Single and paired edits to a helical minibinder against a fungal BTB domain-containing protein

Target, a BTB domain-containing protein from Dothideomycetes: MAAENFIRDLSKYLFAGNLSDLTLTFGEKSWQIHKALACCHSTWFEKAVIIIIIIFPFEKAVNSGFKESQSGVITLNDDPEFANAIDCIVSYFYNAGYNASQYDISESLLHAQVATMADKYDCASLYKLARTSFAGTVYAIESNDWIAVAAFIYNCTTTDSPAHQELRGLVVAAVAKRPSVLKSILQMEHESGLLRSTADLAIDLLLIRPYIWAG

Starting binder, 63 residues: SPSSYSEERYDRYLIDSVILTLRQRAAADPANAPKYREAIEILKNPRLSFEEKVARIKAAANR

Predicted structure:
């Protein structure tokens, strides 16, 4: 179909970094991206571009004496473990999706990380995609992976955000549906320390206890 | 799904990240550092909406 080929060809050309006008940095990583794609998918980027780049475009040129079109720079300040999630956000801007299997972590953990970052950067469509992908994988998590996913979710979320509450709710619902997961968590508590170090998780599991009893 | 964001929490994340970037610019561009610092103080004012912040920062940048 001509529209699909047009979009694919344009996306591939731009994703390669051609005609980039914005540098995104995160620790030692950087991406050459396009303001239009970042801003149309993220109100956070739109507002950041207005203040950092649009309001002060000539400050850099006047100061440096360089010809221009020097790309603006936006620096993200997150825990380094989110580098894969930021890469997924960038992929989303060009491909309307991301490939969770290309990273050296479980797909459930990656989806949780992407959902957390998409929420932070107000990328609502990506948040919905990542949350749905996480929900689709969370019931299939093996016991050892589940401890890592639960620890991540509760360490990186708060009760202040509806999105964070949704993610916590998916973790708790998976335990409620699979009593063997709770038994495994309790059996491994001596070694993992998951409940001891994550009071909010322990509380949330206690609050669903009547629903678990019925099963 | 219900809105995933509170306007206050969202603005806090934005404001913190933008301030970090403006501080880095002030260090790299000393001649314009007062403009970046003024923008930072405007961003820190919790009584201003985003649109009010943009308007004041724009005015400061143009002086």
């Amino acid at each position: 179909m001509a529209a699909e080929n047009f979009i694919r060809d344009l996306s591939k050309y731009l994703f390669a970094g051609n005609l980039s006008d914005l540098t995104l940095t995160f620790g030692e990583k950087s991406w050459q991206i396009h303001k239009a794609l970042a801003c149309c998918h993220s109100t956070w980027f739109e507002k950041a571009v207005i203040i950092i780049i649009i309001i002060f475009p000539f400050e850099k040129a006047v100061n440096s004496g360089f010809k221009e079109s020097q790309s603006g720079v936006i620096t993200l300040n997150d825990d380094p473990e989110f580098a894969n999630a930021i890469d997924c956000i960038v992929s989303y801007f060009y491909n309307a999706g991301y490939n969770a299997s290309q990273y050296d972590i479980s797909e459930s953990l990656l989806h949780a990380q992407v959902a957390t970052m998409a929420d932070k950067y107000d990328c609502a469509s990506l948040y919905k995609l990542a949350r749905t992908s996480f929900a689709g994988t969370v019931y299939a998590i093996e016991s050892n992976d589940w401890i890592a996913v639960a620890a991540f979710i509760y360490n990186c979320t708060t009760t202040d955000s509806p999105a964070h509450q949704e993610l916590r709710g998916l973790v708790v619902a998976a335990v409620a549906k699979r009593p063997s997961v709770l038994k495994s968590i309790l059996q491994m508590e001596h070694e993992s320390g998951l409940l001891r170090s994550t009071a909010d998780l322990a509380i949330d599991l206690l609050l669903i206890r009547p629903y678990i009893w019925a099963g | 799904s219900p809105s995933s964001y509170s306007e206050e929490r969202y603005d806090r994340y934005l404001i913190d990240s933008v301030i970090l970037t403006l501080r880095q610019r002030a260090a790299a561009d000393p001649a314009n550092a007062p403009k970046y610092r003024e923008a930072i103080e405007i961003l820190k004012n919790p009584r201003l909406s985003f649109e009010e912040k943009v308007a004041r920062i724009k005015a400061a940048a143009n002086r």

The site comprised a largely hydrophobic stretch of the target from Trp44 to Phe56, bordered by polar residues including Thr75, Asn77, Asp119, Lys120 and Asp122. The binder's first helix ran across it, while the second and third helices met around target Phe56. All structures were computed, and effects on binding were inferred from those models rather than measured. Each step edited the best design so far, called the baseline. Edited positions always belong to the binder.

Step 1 combined Ile57→Val and Ala61→Pro in the third helix. Both original residues lay against target Phe56, and Ile57 also touched target Ile55. The pair appeared to impair predicted binding severely, and no reliable complex emerged. Valine shortens a hydrophobic contact and proline can disrupt a helix, so either may have been responsible.

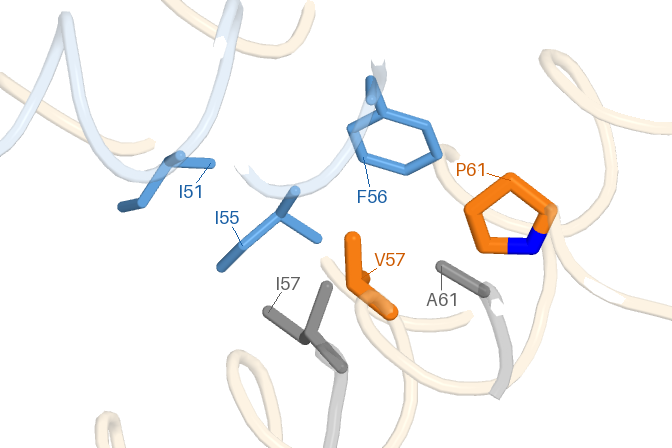
Ala61→Pro and Ile57→Val with target Ile51, Ile55 and Phe56; in the close-ups, old side chains are gray, new ones orange and target residues blue. Here and below, any dashes link polar atoms that lie close in one sampled model; the description keeps to bonds found in a majority of the models.

Step 2 made Ser17→Ala in the first helix, where serine rested against target Trp44. The variant was predicted to bind less well and was dropped. Its placement on the target was uncertain, but the loss of the hydroxyl suggested that this position preferred a polar group.

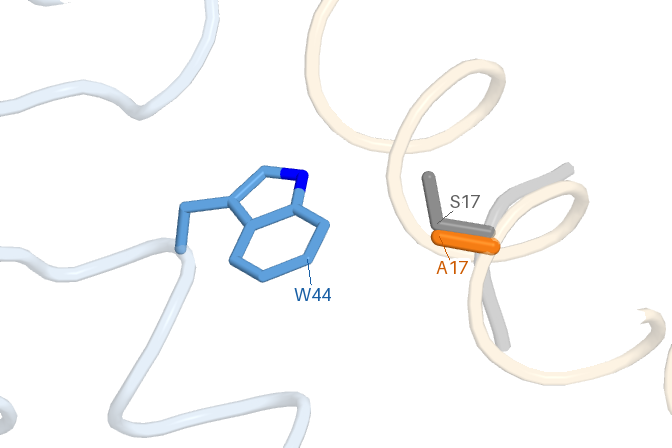
Ser17→Ala with target Trp44.

Step 3 paired Ser4→Val, early in the first helix, with Ala31→Asn in the following loop. Neither original residue made a stable contact with the target. With both edits in place, the modelled binder underperformed the baseline. The new residues also lacked stable contacts, leaving the decline unexplained.

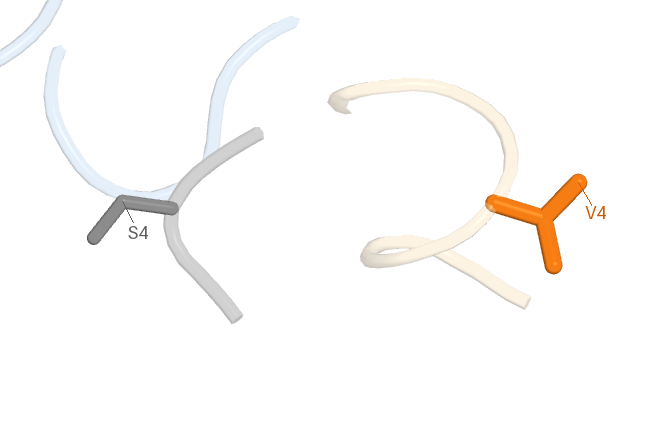
Ser4→Val, with the old binder superimposed on the new pose and no target residue near enough to draw.

Step 4 introduced Ala39→Tyr in the second helix, where alanine sat against target Phe56. Predicted affinity fell sharply relative to the baseline. No dependable binding arrangement was found, perhaps because the tyrosine ring crowded a space suited to a methyl group.

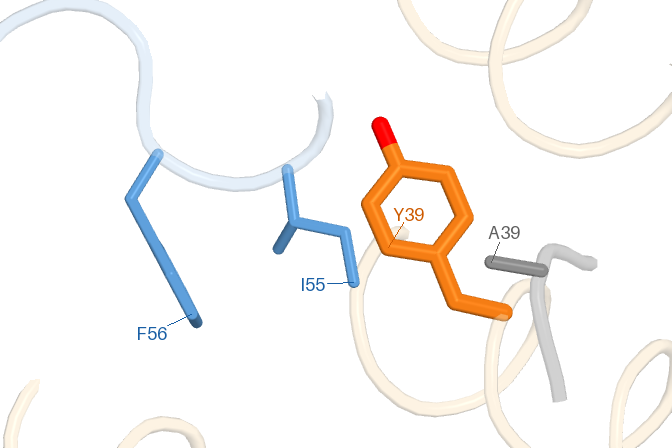
Ala39→Tyr with target Ile55 and Phe56.

Step 5 tested Ala39→Val at the same contact with target Phe56, together with Pro2→Gln at a position with no lasting target contact. These edits appeared to weaken modelled binding, and the docking was again uncertain. The result fitted a shortage of room at position 39, although a contribution from Gln2 could not be excluded.

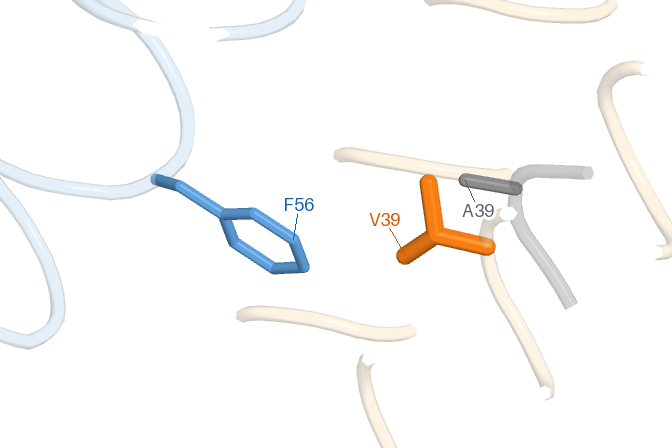
Ala39→Val with target Phe56.

Step 6 combined Tyr10→Phe in the first helix with Tyr36→Trp in the second. The tyrosines had touched target Asp122 and Phe56, respectively. The variant was dropped, with much poorer predicted binding and no trustworthy pose. Removing a hydroxyl near an acidic patch or enlarging the ring beside Phe56 could each have done harm.

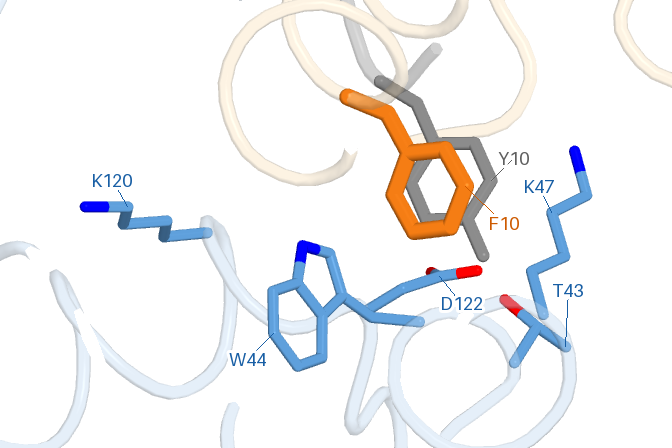
Tyr10→Phe with target Thr43, Trp44, Lys47, Lys120 and Asp122.

Step 7 made Asp29→Ile in the loop between the first two helices, where aspartate had no consistent target partner. With isoleucine in place, the binder was expected to fall short of the baseline. The complex was poorly defined and offered no explanation, though a branched hydrophobic residue may have suited the turn less well.

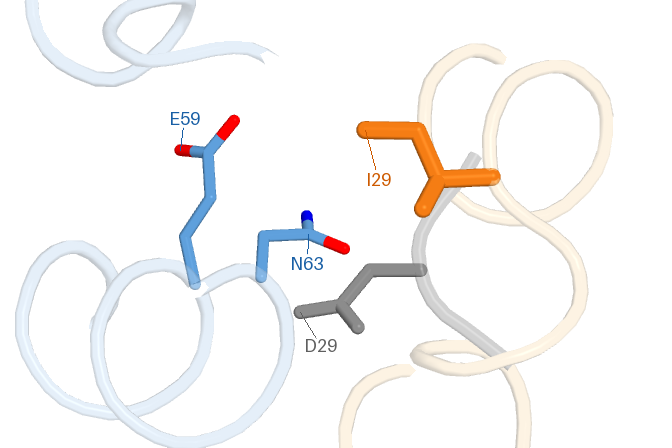
Asp29→Ile with target Glu59 and Asn63.

Step 8 introduced Asn32→Ser in the same loop, at another residue without a stable target contact. Computed affinity decreased relative to the baseline. Serine did not engage the target either, so the interface did not account for the change. The starting design remained the baseline.

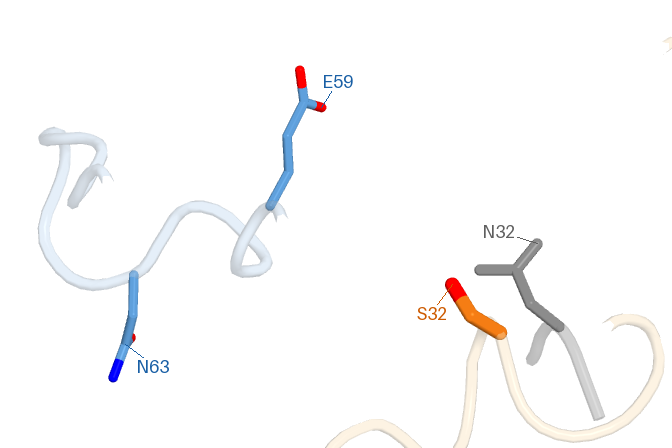
Asn32→Ser with target Glu59 and Asn63.

Step 9 returned to the serine beside target Trp44 with Ser17→Asp. The edit appeared to improve predicted binding greatly, and the variant became the baseline. Asp17 kept the contact with Trp44 and formed a salt bridge with target Lys120, while binder Arg9 gained a hydrogen bond to target Ser161. Taken with the alanine result, this suggested that the position rewarded polarity, especially a negative charge within reach of the lysine.

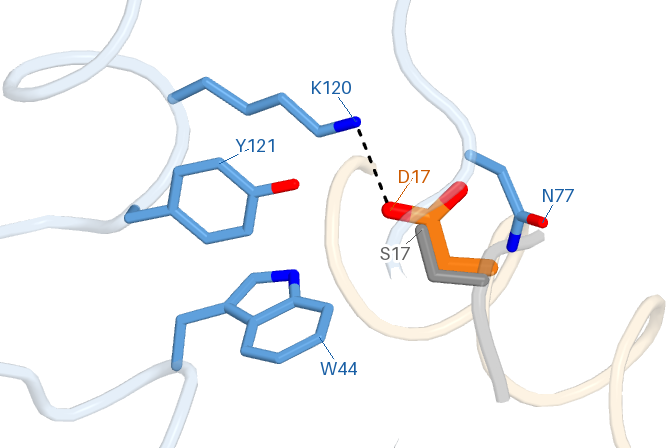
Ser17→Asp with target Trp44, Asn77, Lys120 and Tyr121.

Step 10 made Val18→Glu in the first helix, where valine nestled against target Ile51 and Ile52. The variant was predicted to bind more weakly and was set aside. Glu18 touched target Ala48 and Ile52 and hydrogen-bonded to the Ala48 backbone, but lost Ile51. The binder shifted, gaining some contacts while losing the hydrogen bonds from its Arg9 to target Ser161 and its Tyr10 to target Asp119. The new bonding probably did not repay the cost of placing a charge among isoleucines.

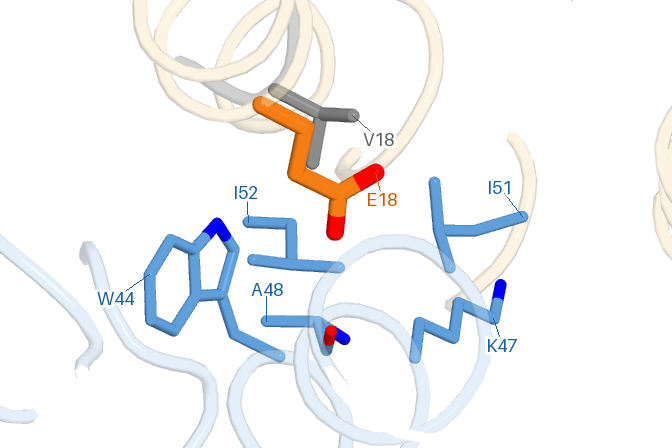
Val18→Glu with target Trp44, Lys47, Ala48, Ile51 and Ile52.

Step 11 introduced Phe50→Glu in the third helix, replacing a ring that lay against target Lys47 and Ile51. With this edit, the modelled binder fell far below the baseline and could not be placed reliably. Although glutamate can pair with lysine, the ring's nonpolar cover of Ile51 and the lysine's hydrocarbon stem probably mattered more.

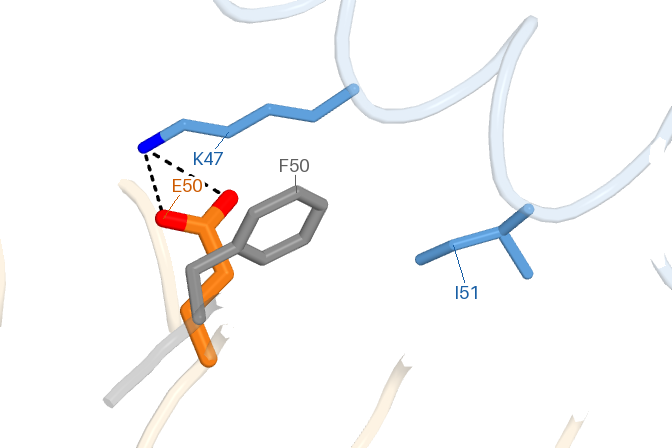
Phe50→Glu with target Lys47 and Ile51.

Step 12 made Leu43→Trp in the second helix, where leucine only grazed target Ile51. Predicted affinity dropped steeply from the baseline, with no convincing complex. The bulky indole may have disturbed the packing of the binder's own helices or crowded the interface.

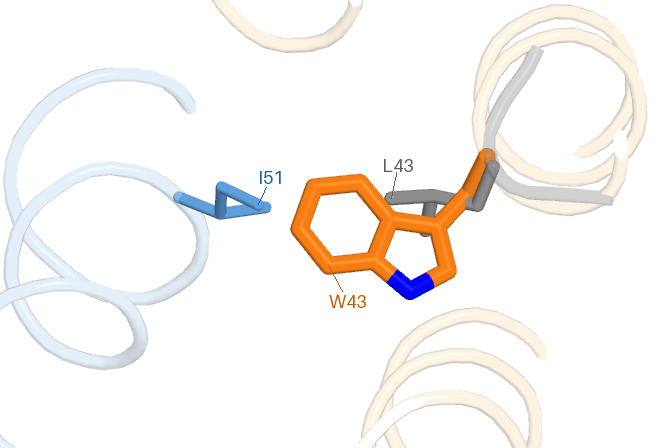
Leu43→Trp with target Ile51, the variant superimposed on the earlier design's pose.

Step 13 tested Thr21→Met in the first helix, where threonine contacted target Ile52. The edit appeared to strengthen predicted binding and joined Asp17 in the baseline. Met21 retained Ile52 and extended to Ile74 and Thr75 on a target strand, and binder Leu22 now also touched Ile52. The longer, flexible side chain probably filled space that threonine could not reach.

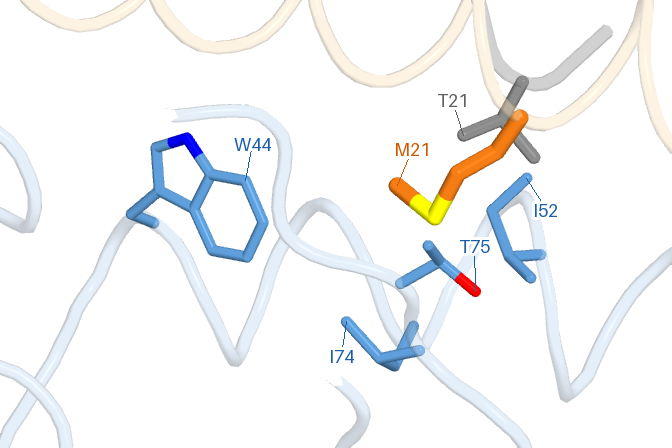
Thr21→Met with target Trp44, Ile52, Ile74 and Thr75.

Step 14 combined Leu14→Val in the first helix with Lys58→Arg in the third. Leucine had lain against target Trp44, Lys47 and Ala48, whereas lysine only brushed target Ile55. The variant was predicted to bind better, and both edits were kept. Val14 preserved the leucine's contacts, and Arg58 settled against Ile55. Binder Asp17 gained a hydrogen bond to target Trp44, binder Met21 reached the same ring, and binder Val54 met target Ile51. The smaller valine may have let the helix seat more closely, but this step alone could not separate the edits.

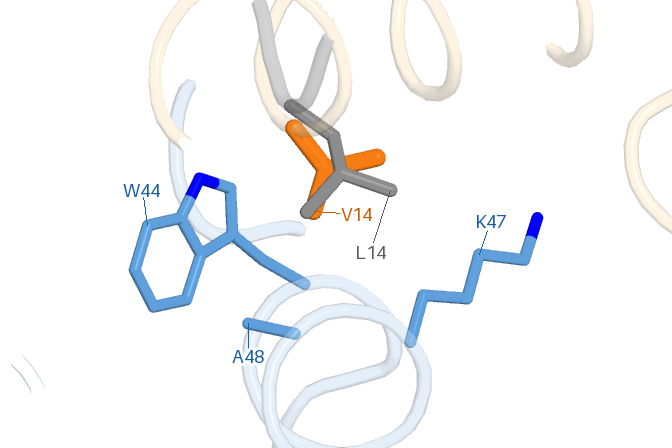
Leu14→Val with target Trp44, Lys47 and Ala48.

Step 15 made the reversion Arg58→Lys at the contact with target Ile55. With lysine restored, the binder roughly matched the baseline in predicted binding, and the baseline retained Arg58. Lysine now rested against Ile55 as well, suggesting that either hydrocarbon stem would serve. Since this variant kept Val14, it pointed to Leu14→Val as the main source of the preceding gain.

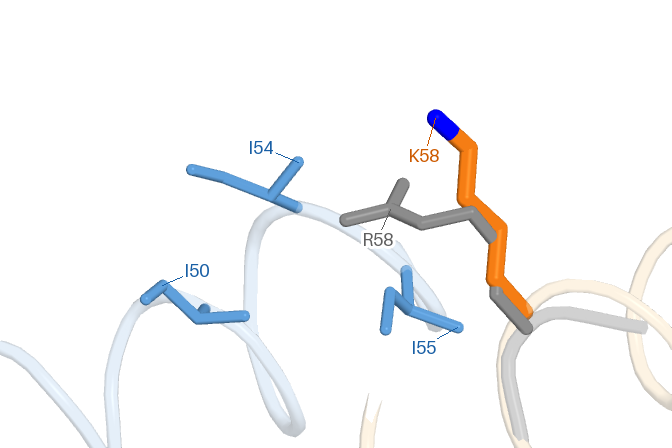
Arg58→Lys with target Ile50, Ile54 and Ile55.

The best design overall came from step 14 and carried Leu14→Val, Ser17→Asp, Thr21→Met and Lys58→Arg. Its interface was modelled with confidence, and its predicted binding was far better than that of the starting design.

Final binder: SPSSYSEERYDRYVIDDVILMLRQRAAADPANAPKYREAIEILKNPRLSFEEKVARIRAAANR

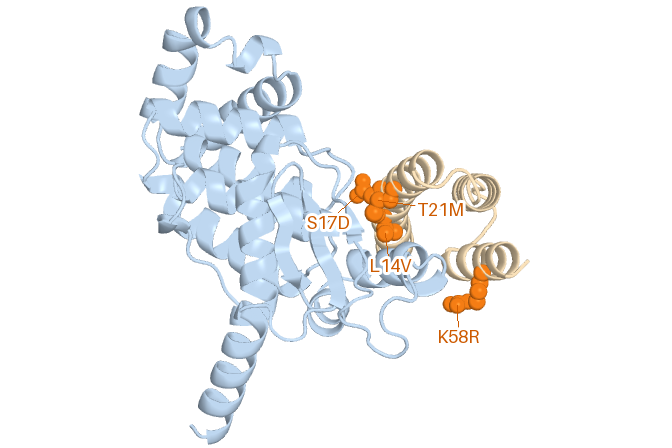
The final complex, with the target pale blue, the binder pale orange and side chains that differ from the start as orange spheres.

The predictions favored a closely fitted hydrophobic interface with polar partners along its edge. On the binder's first helix, they favored a compact valine at 14, an acidic residue at 17 to engage target Lys120 and Trp44, a nonpolar residue at 18 against target Ile51 and Ile52, and a long, flexible hydrophobe at 21 reaching target Ile74. Binder Phe50 covered target Lys47 and Ile51, while binder Leu22, Tyr36, Ala39, Ile57 and Ala61 surrounded target Phe56. At the polar edge, binder Tyr10 bonded to target Asp119 and binder Asp11 paired with target Lys47. Position 58 accepted lysine or arginine. The models disfavored glutamate at 18 or 50, alanine at 17, large aromatics at 39 or 43, and the paired changes tried around Phe56. Even the tested loop edits lowered predicted binding, so residues outside the interface could not be assumed free to vary.